A binder for this site, on a response regulator from Pseudomonadota, has a mixed surface to cover. Hydrophobic side chains lie among hydroxyls and charges of both signs, so burying the former risks taking water from the latter without supplying new partners. All structures and binding outcomes here are predicted by computation, and none is measured in an assay.

Target: MAMMAQRTVVVVIDDDASLLKSVARLLACHGIESRTFASAEALLESDSVQTATCLLLDIHLGGISGIALQRRLAASGSKWPVIFMTASDDEATRNEAMDAGCIAYLRKPFAQDDLLNALSKAQA

Starting minibinder, 82 residues: SEEDEEKKEKLRERLKKIFDKKGIKFLWIEDAEEDEISENTAVVGYNVKENYVVLNLFRGGKYSWLGLYPEDFFEALEKLLK

Co-folded model of the target and the binder:
């Protein structure tokens, strides 16, 4: 019996555990549910793919990269809004991310408002 | 590495001075249990490889979040704490 409540569930993927915990707390304090994963592989093995409404995704992951993950999800028919984040902000990486498709691209470290504004676009 | 540990220890010492002066409990994010996070608590994470600091602060009934490079972080923290 599924409840009719539509909730924003943000899936966050980053191999930096401190960032994951910090962002999850930020989202919780704003009433936004999240699920965190340390790798793309962990997400792909989980049930969270079915319940997410937005993906906050580090580009440089140890296994499958964030850009490669987005391309796989898009090819499988996923319509999740994707927000990329990265500490490595070179033009080639940014162009590749935009080609893969995203609604926002955040440079780490990012301001709280930049993240919240990007999330508001995902809900539009 | 030993250089990375030194950077984190220098950050810890400076943060401890600031937070102790304000009566704010300071925890590293990797050491923080959920039941330890309450009013007047600062939870800090430091990514030494990518050189950024994240702060989660609960104080005065407000939640504050900062993400900054270390060189910018302390000025922002000072403004936040007044």
């Amino acid at each position: 019996m599924a409840m009719m409540a539509q909730r924003t569930v943000v899936v966050v993927i980053d191999d930096d555990a401190s960032l994951l915990k910090s962002v999850a707390r930020l989202l919780a304090c704003h009433g936004i549910e999240s699920r965190t994963f340390a790798s793309a592989e962990a997400l792909l093995e989980s049930d969270s793919v079915q319940t997410a409404t937005c993906l906050l995704l580090d580009i440089h992951l140890g296994g499958i990269s964030g850009i490669a993950l987005q391309r796989r999800l898009a090819a499988s028919g996923s319509k999740w809004p994707v927000i990329f984040m990265t500490a490595s902000d070179d033009e080639a990486t940014r162009n590749e991310a935009m080609d893969a498709g995203c609604i926002a691209y955040l440079r780490k470290p990012f301001a709280q408002d930049d993240l919240l504004n990007a999330l508001s676009k995902a809900q539009a | 590495s030993e250089e990375d540990e030194e950077k984190k220890e220098k950050l810890r010492e400076r943060l401890k001075k600031i937070f102790d002066k304000k009566g704010i409990k300071f925890l590293w994010i990797e050491d923080a249990e959920e039941d330890e996070i309450s009013e007047n608590t600062a939870v800090v994470g430091y990514n030494v490889k990518e050189n950024y600091v994240v702060l989660n602060l609960f104080r005065g009934g407000k939640y504050s979040w900062l993400g900054l490079y270390p060189e910018d972080f302390f000025e922002a923290l000072e403004k936040l704490l007044k």

The site spans a target helix running through S18 to C29, loops carrying D16, A87 and K108 to A111, and nearby D58 and Q112. The binder faces it with strands and adjoining loops. Each trial makes substitutions in the baseline, the best binder so far, which is initially the starting design.

## Trial 1

E50L/W65H is predicted to be strongly deleterious, and no reliable pose emerges. In the baseline, loop residue E50 forms a salt bridge with target K108, while strand residue W65 hydrogen-bonds to target S22 and lies against L26, F110 and Q112. Leucine removes the charge and histidine shrinks the ring, so either could be responsible.

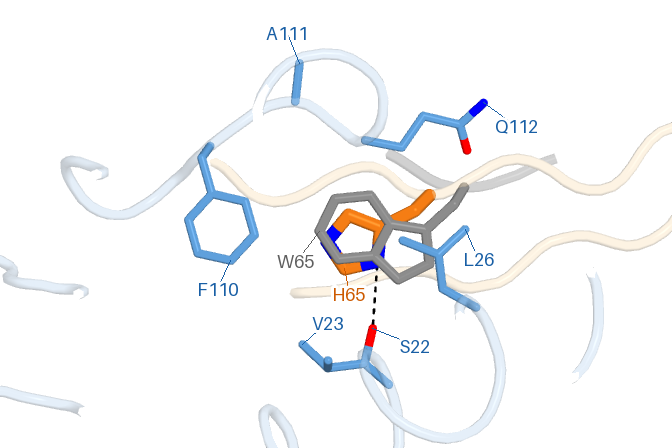
W65H near target S22, L26 and F110, with the old side chain gray, the new one orange and target residues blue. These views use one predicted model apiece and draw its polar contacts as dashes; the discussion ignores those that don't recur across predictions.

## Trial 2

With E50A/V54R, predicted binding is greatly reduced, again without a dependable pose. Alanine cannot pair with target K108. V54, on a strand, rests against target S22, where a long, charged arginine may not fit.

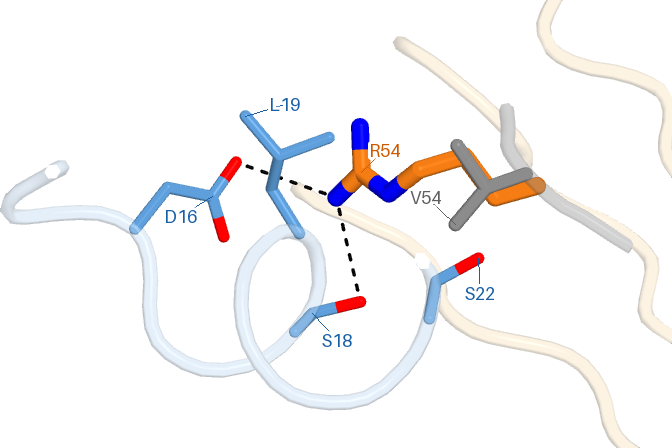
V54R near target D16, S18, L19 and S22.

## Trial 3

E30F/N56V is predicted to be highly deleterious, leaving the binder's placement uncertain. Loop residue E30 only grazes target S18 and K21, whereas strand residue N56 hydrogen-bonds to target S22 and touches R25. Valine cannot make that bond, a plausible cost.

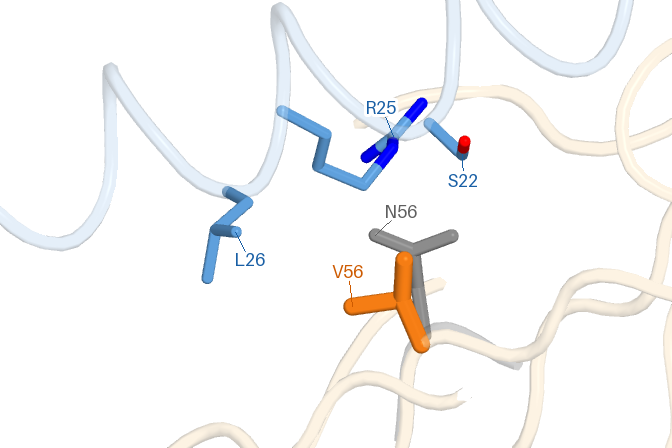
N56V near target S22, R25 and L26.

## Trial 4

Predicted binding is sharply reduced by W65L/G67P, and no trustworthy complex results. Leucine gives up the broad indole and its hydrogen bonding. G67 sits in the same strand, skimming target P109 and F110, and proline, which lacks a backbone NH, could disrupt that strand.

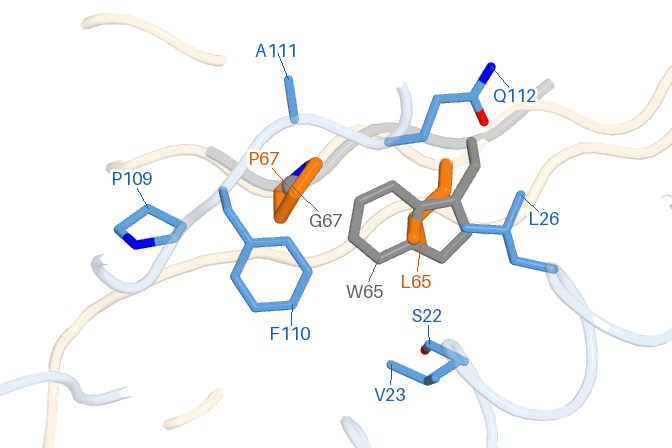
W65L/G67P near target S22, L26, P109 and F110.

## Trial 5

I29L/I37P, in the binder's loops, is predicted to be strongly deleterious. L29 retains isoleucine's contacts with target S18, K21 and S22, and the backbone at binder positions 29 and 32 gains hydrogen bonds to K21. P37 trades a faint contact with target R25 for packing against C29. These contacts do not explain the loss.

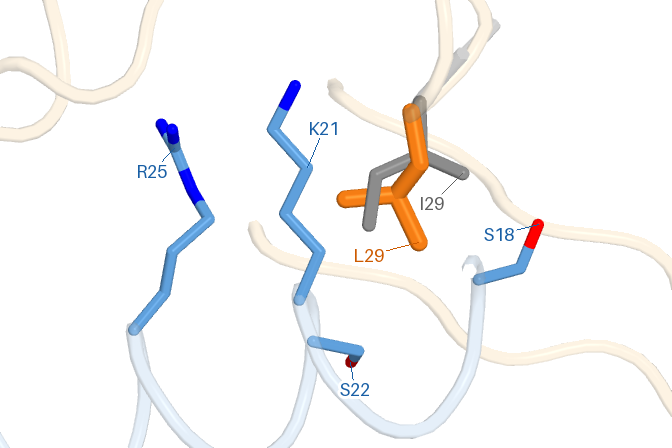
I29L near target S18, K21 and S22.

## Trial 6

E50Y/G67A is predicted to be roughly neutral, and the baseline stays. Tyrosine keeps the contact with target A87 but loses the K108 salt bridge, while A67, like glycine, hardly reaches target P109 and F110. The salt bridge therefore seems dispensable, unless alanine offsets its loss.

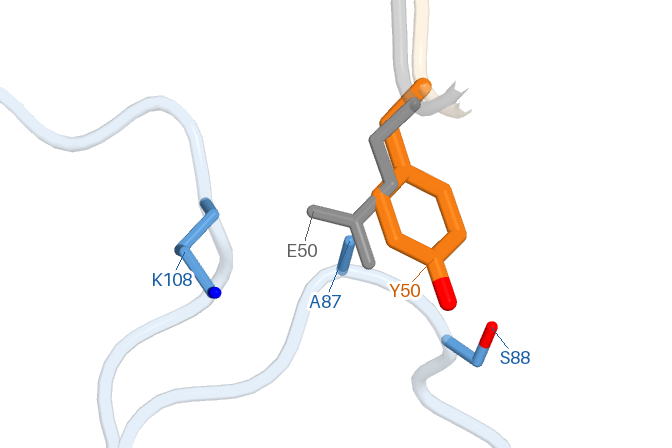
E50Y near target A87, S88 and K108.

## Trial 7

For E50Y/N56Q, predicted binding is greatly reduced. Y50 behaves as before, and Q56 hydrogen-bonds to target R25 and the backbone of S22. Elsewhere, binder N47 loses its packing against target D16, V54 leaves S22, and W65 loses a hydrogen bond to S22. Since E50Y is tolerated in trial 6, glutamine is the likelier cause, perhaps by unsettling its neighbours.

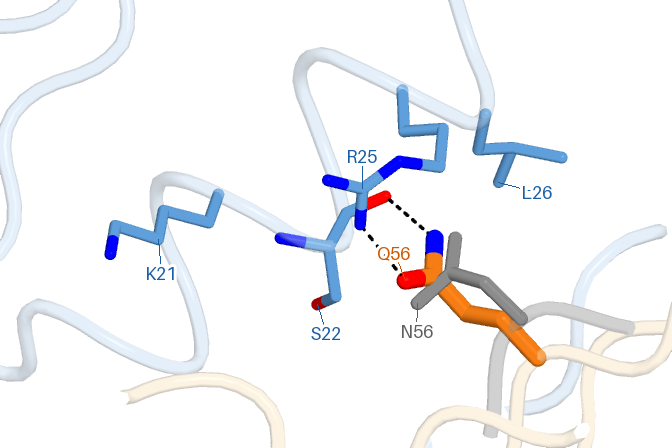
N56Q near target S22, R25 and L26.

## Trial 8

I29A/G67R is predicted to be severely deleterious and yields no convincing pose. Alanine removes most of the side chain lying along target S18, K21 and S22. Arginine brings a positive charge toward hydrophobic target P109 and F110, with K108 nearby, which may be a poor match.

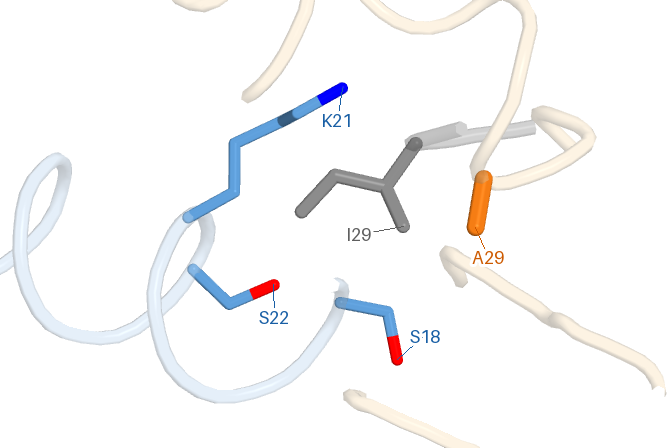
I29A near target S18, K21 and S22.

## Trial 9

Predicted binding is reduced by I29Y/E50W. Y29 touches target S18 and K21 but no longer S22, and W50 covers target A87 and S88 at the expense of the salt bridge. Binder W65 gains packing against target S22, while N56 loses a hydrogen bond to it. The added aromatic surface apparently fails to repay these losses.

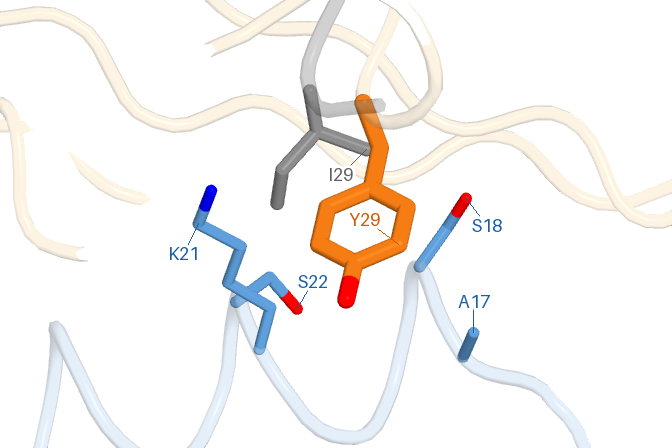
I29Y near target S18, K21 and S22.

## Trial 10

E50N/W65Y is predicted to be strongly deleterious. N50 touches target A87 without pairing with K108. Y65 still meets target L26 and Q112 but loses F110 and the hydrogen bonds to S22. Given the tolerance seen at position 50 in trial 6, the tyrosine at 65 is the main suspect.

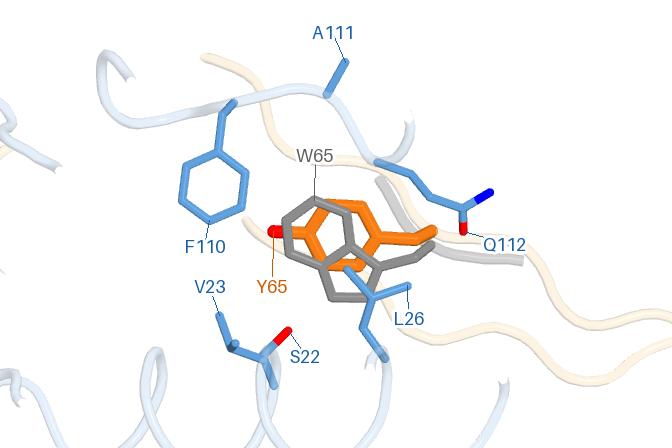
W65Y near target S22, L26, F110 and Q112.

## Trial 11

V43I/G67A is predicted to be beneficial and becomes the baseline. On its strand, V43 has no steady target contact, whereas I43 just reaches target R25. A67 still only brushes target P109 and F110. The backbones of binder E33 and E36 gain hydrogen bonds to R25, though Y52 loses contact with target K108. Better seating around R25 may explain the gain, but neither substitution is tested alone.

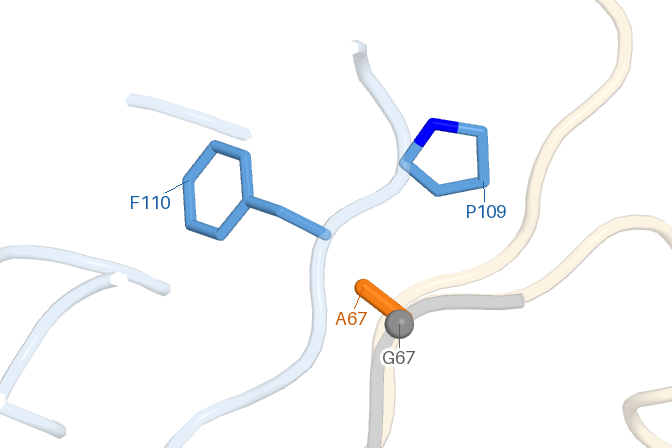
G67A near target P109 and F110.

## Trial 12

With E33D/A67M, predicted binding is improved, and both substitutions are carried forward. Loop residue D33 preserves the backbone hydrogen bond to target R25. M67 reaches well beyond alanine, nestling against target L19, K108, P109 and F110, while binder Y52 exchanges P109 for K108. A flexible, nonpolar side chain filling this patch is the likely benefit, although E33D may contribute.

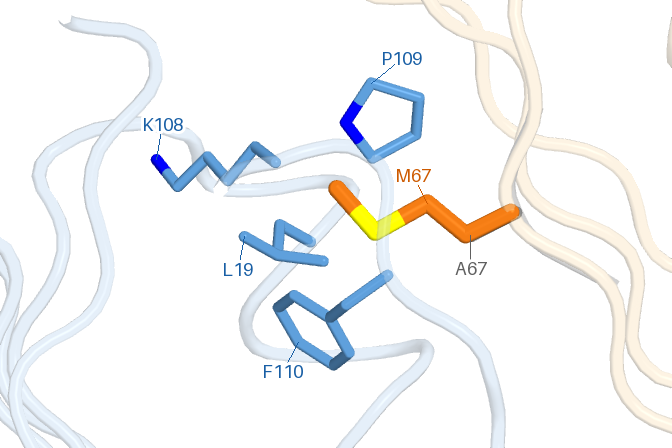
A67M near target L19, K108, P109 and F110.

## Trial 13

N47R/Y69M is predicted to be deleterious. On its strand, R47 gains a salt bridge to target D15 and still touches D16, but gives up asparagine's hydrogen bond to D16. Loop residue M69 contacts target P109, as tyrosine does. The D16 bond may outweigh the new ion pair, or a ring may suit the proline better.

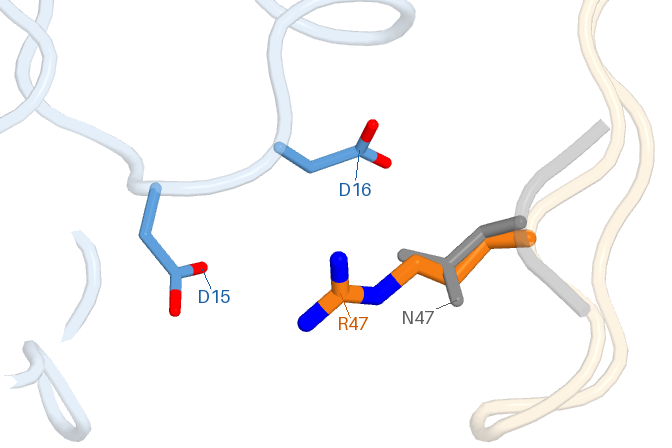
N47R near target D15 and D16.

## Trial 14

Predicted binding is improved by I29A/N56E, which becomes the baseline. A29 withdraws to a slight contact with target S18. E56 exchanges asparagine's hydrogen bonds to target S22 for a salt bridge with R25, while still touching S22. Binder E34 also pairs with R25, and I37 settles against it.

These gains appear to outweigh the lost backbone bonds from binder D33 and E36 to R25, the lost V54 contact with S22, and the approach of binder E50 to like-charged target D58. Glutamine is similar in size to glutamate, so the contrast with trial 7 suggests that charge matters. The tolerance of I29A here also points toward G67R as the problem in trial 8, although the baselines differ.

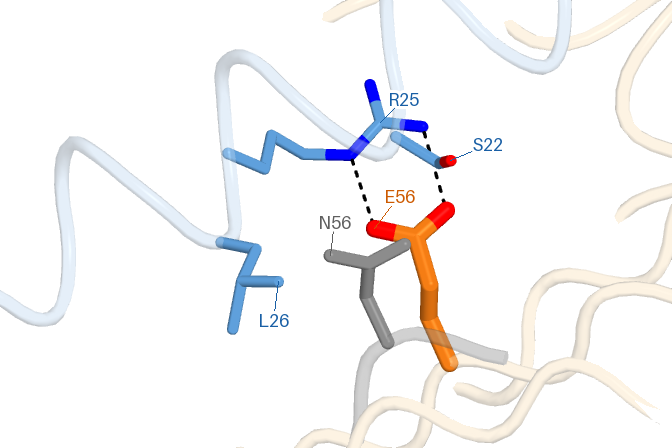
N56E near target S22, R25 and L26.

## Trial 15

N47S/E56V is predicted to be strongly deleterious. S47 keeps the hydrogen bond to target D16, but V56 scarcely touches target S22 and cannot pair with R25. Binder E34, I37 and Y63 also lose R25, and regained contacts from D33, I43 and V54 do not compensate. Loss of the acidic cluster around R25 is the most plausible cause.

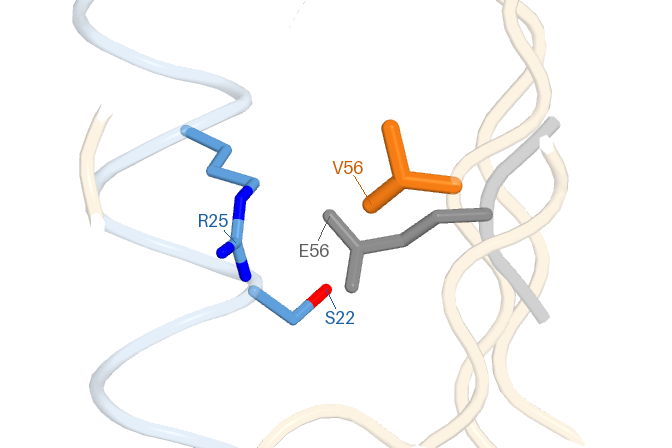
E56V near target S22 and R25.

## Trial 16

With E30L/Y63R, predicted binding is reduced. L30 adds packing against target A17 and S18. On its strand, Y63 covers target R25, L26 and C29, whereas R63 retains only C29 and puts a positive charge beside R25. Binder E56 gains a hydrogen bond to target S22 as W65 loses packing there. Repulsion and the missing ring probably dominate.

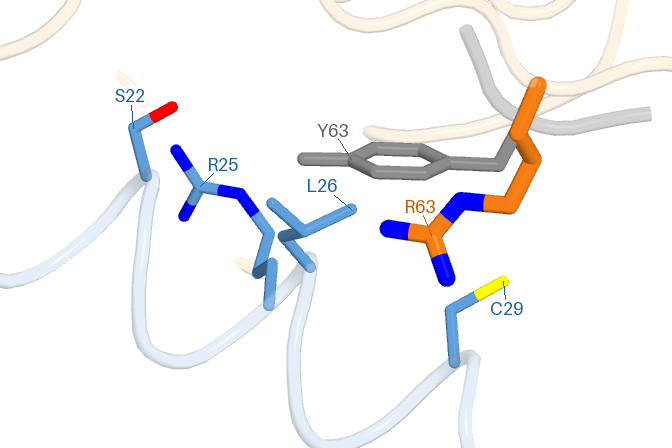
Y63R near target R25, L26 and C29.

## Trial 17

W65F/M67F leaves predicted binding essentially unchanged and is not adopted. F65 keeps contact with target S22, L26 and Q112 but loses F110 and the S22 hydrogen bond, while F67 covers the same patch as methionine. Binder Y52 regains target P109, E56 hydrogen-bonds to S22, and Y63 to the backbone of L26, perhaps compensating. Tryptophan thus appears replaceable in this setting.

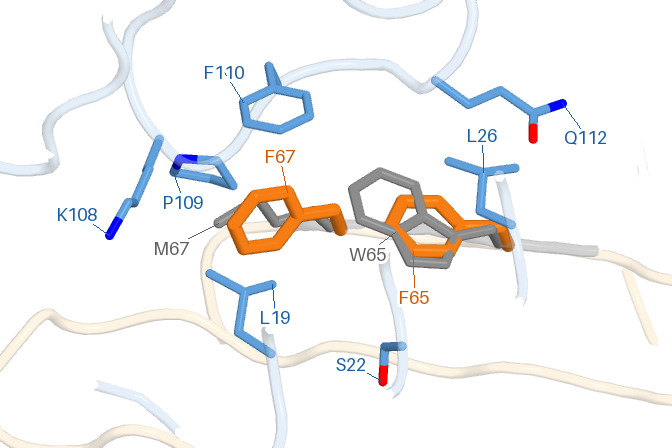
W65F/M67F near target L19, S22, L26, P109 and F110.

## The final design and the target's preferences

The best design comes from trial 14 and carries I29A/E33D/V43I/N56E/G67M. Its interface is modelled with confidence, and its predicted binding is greatly improved over the start.

Final design: SEEDEEKKEKLRERLKKIFDKKGIKFLWAEDADEDEISENTAIVGYNVKENYVVLELFRGGKYSWLMLYPEDFFEALEKLLK

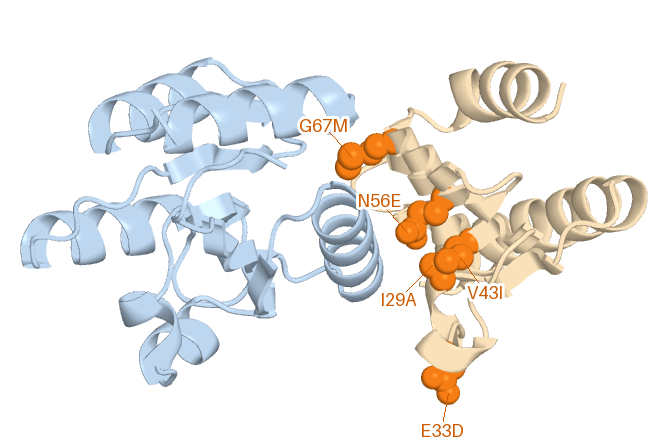
The whole final complex, with the target pale blue, the binder pale orange and side chains that differ from the start as orange spheres.

The predictions favor acidic partners for target R25, supplied by binder E56 and E34, with I37 and the ring of Y63 alongside. They favor a large hydrophobic side chain, methionine or phenylalanine, at binder position 67 against target L19, P109 and F110. Position 65 suits tryptophan over target S22 and L26, with phenylalanine tolerated alongside F67. Target D16 takes hydrogen bonds from binder N47 and Y52, and P109 is covered by Y69. Position 29 can be small, at least alongside E56, and the salt bridge from position 50 appears optional.

Because the substitutions come in pairs, the cautions are inferences. The predictions disfavor arginine at binder positions 47, 54, 63 and 67, valine or glutamine at 56, histidine, leucine or tyrosine at 65, and proline at 37 or 67.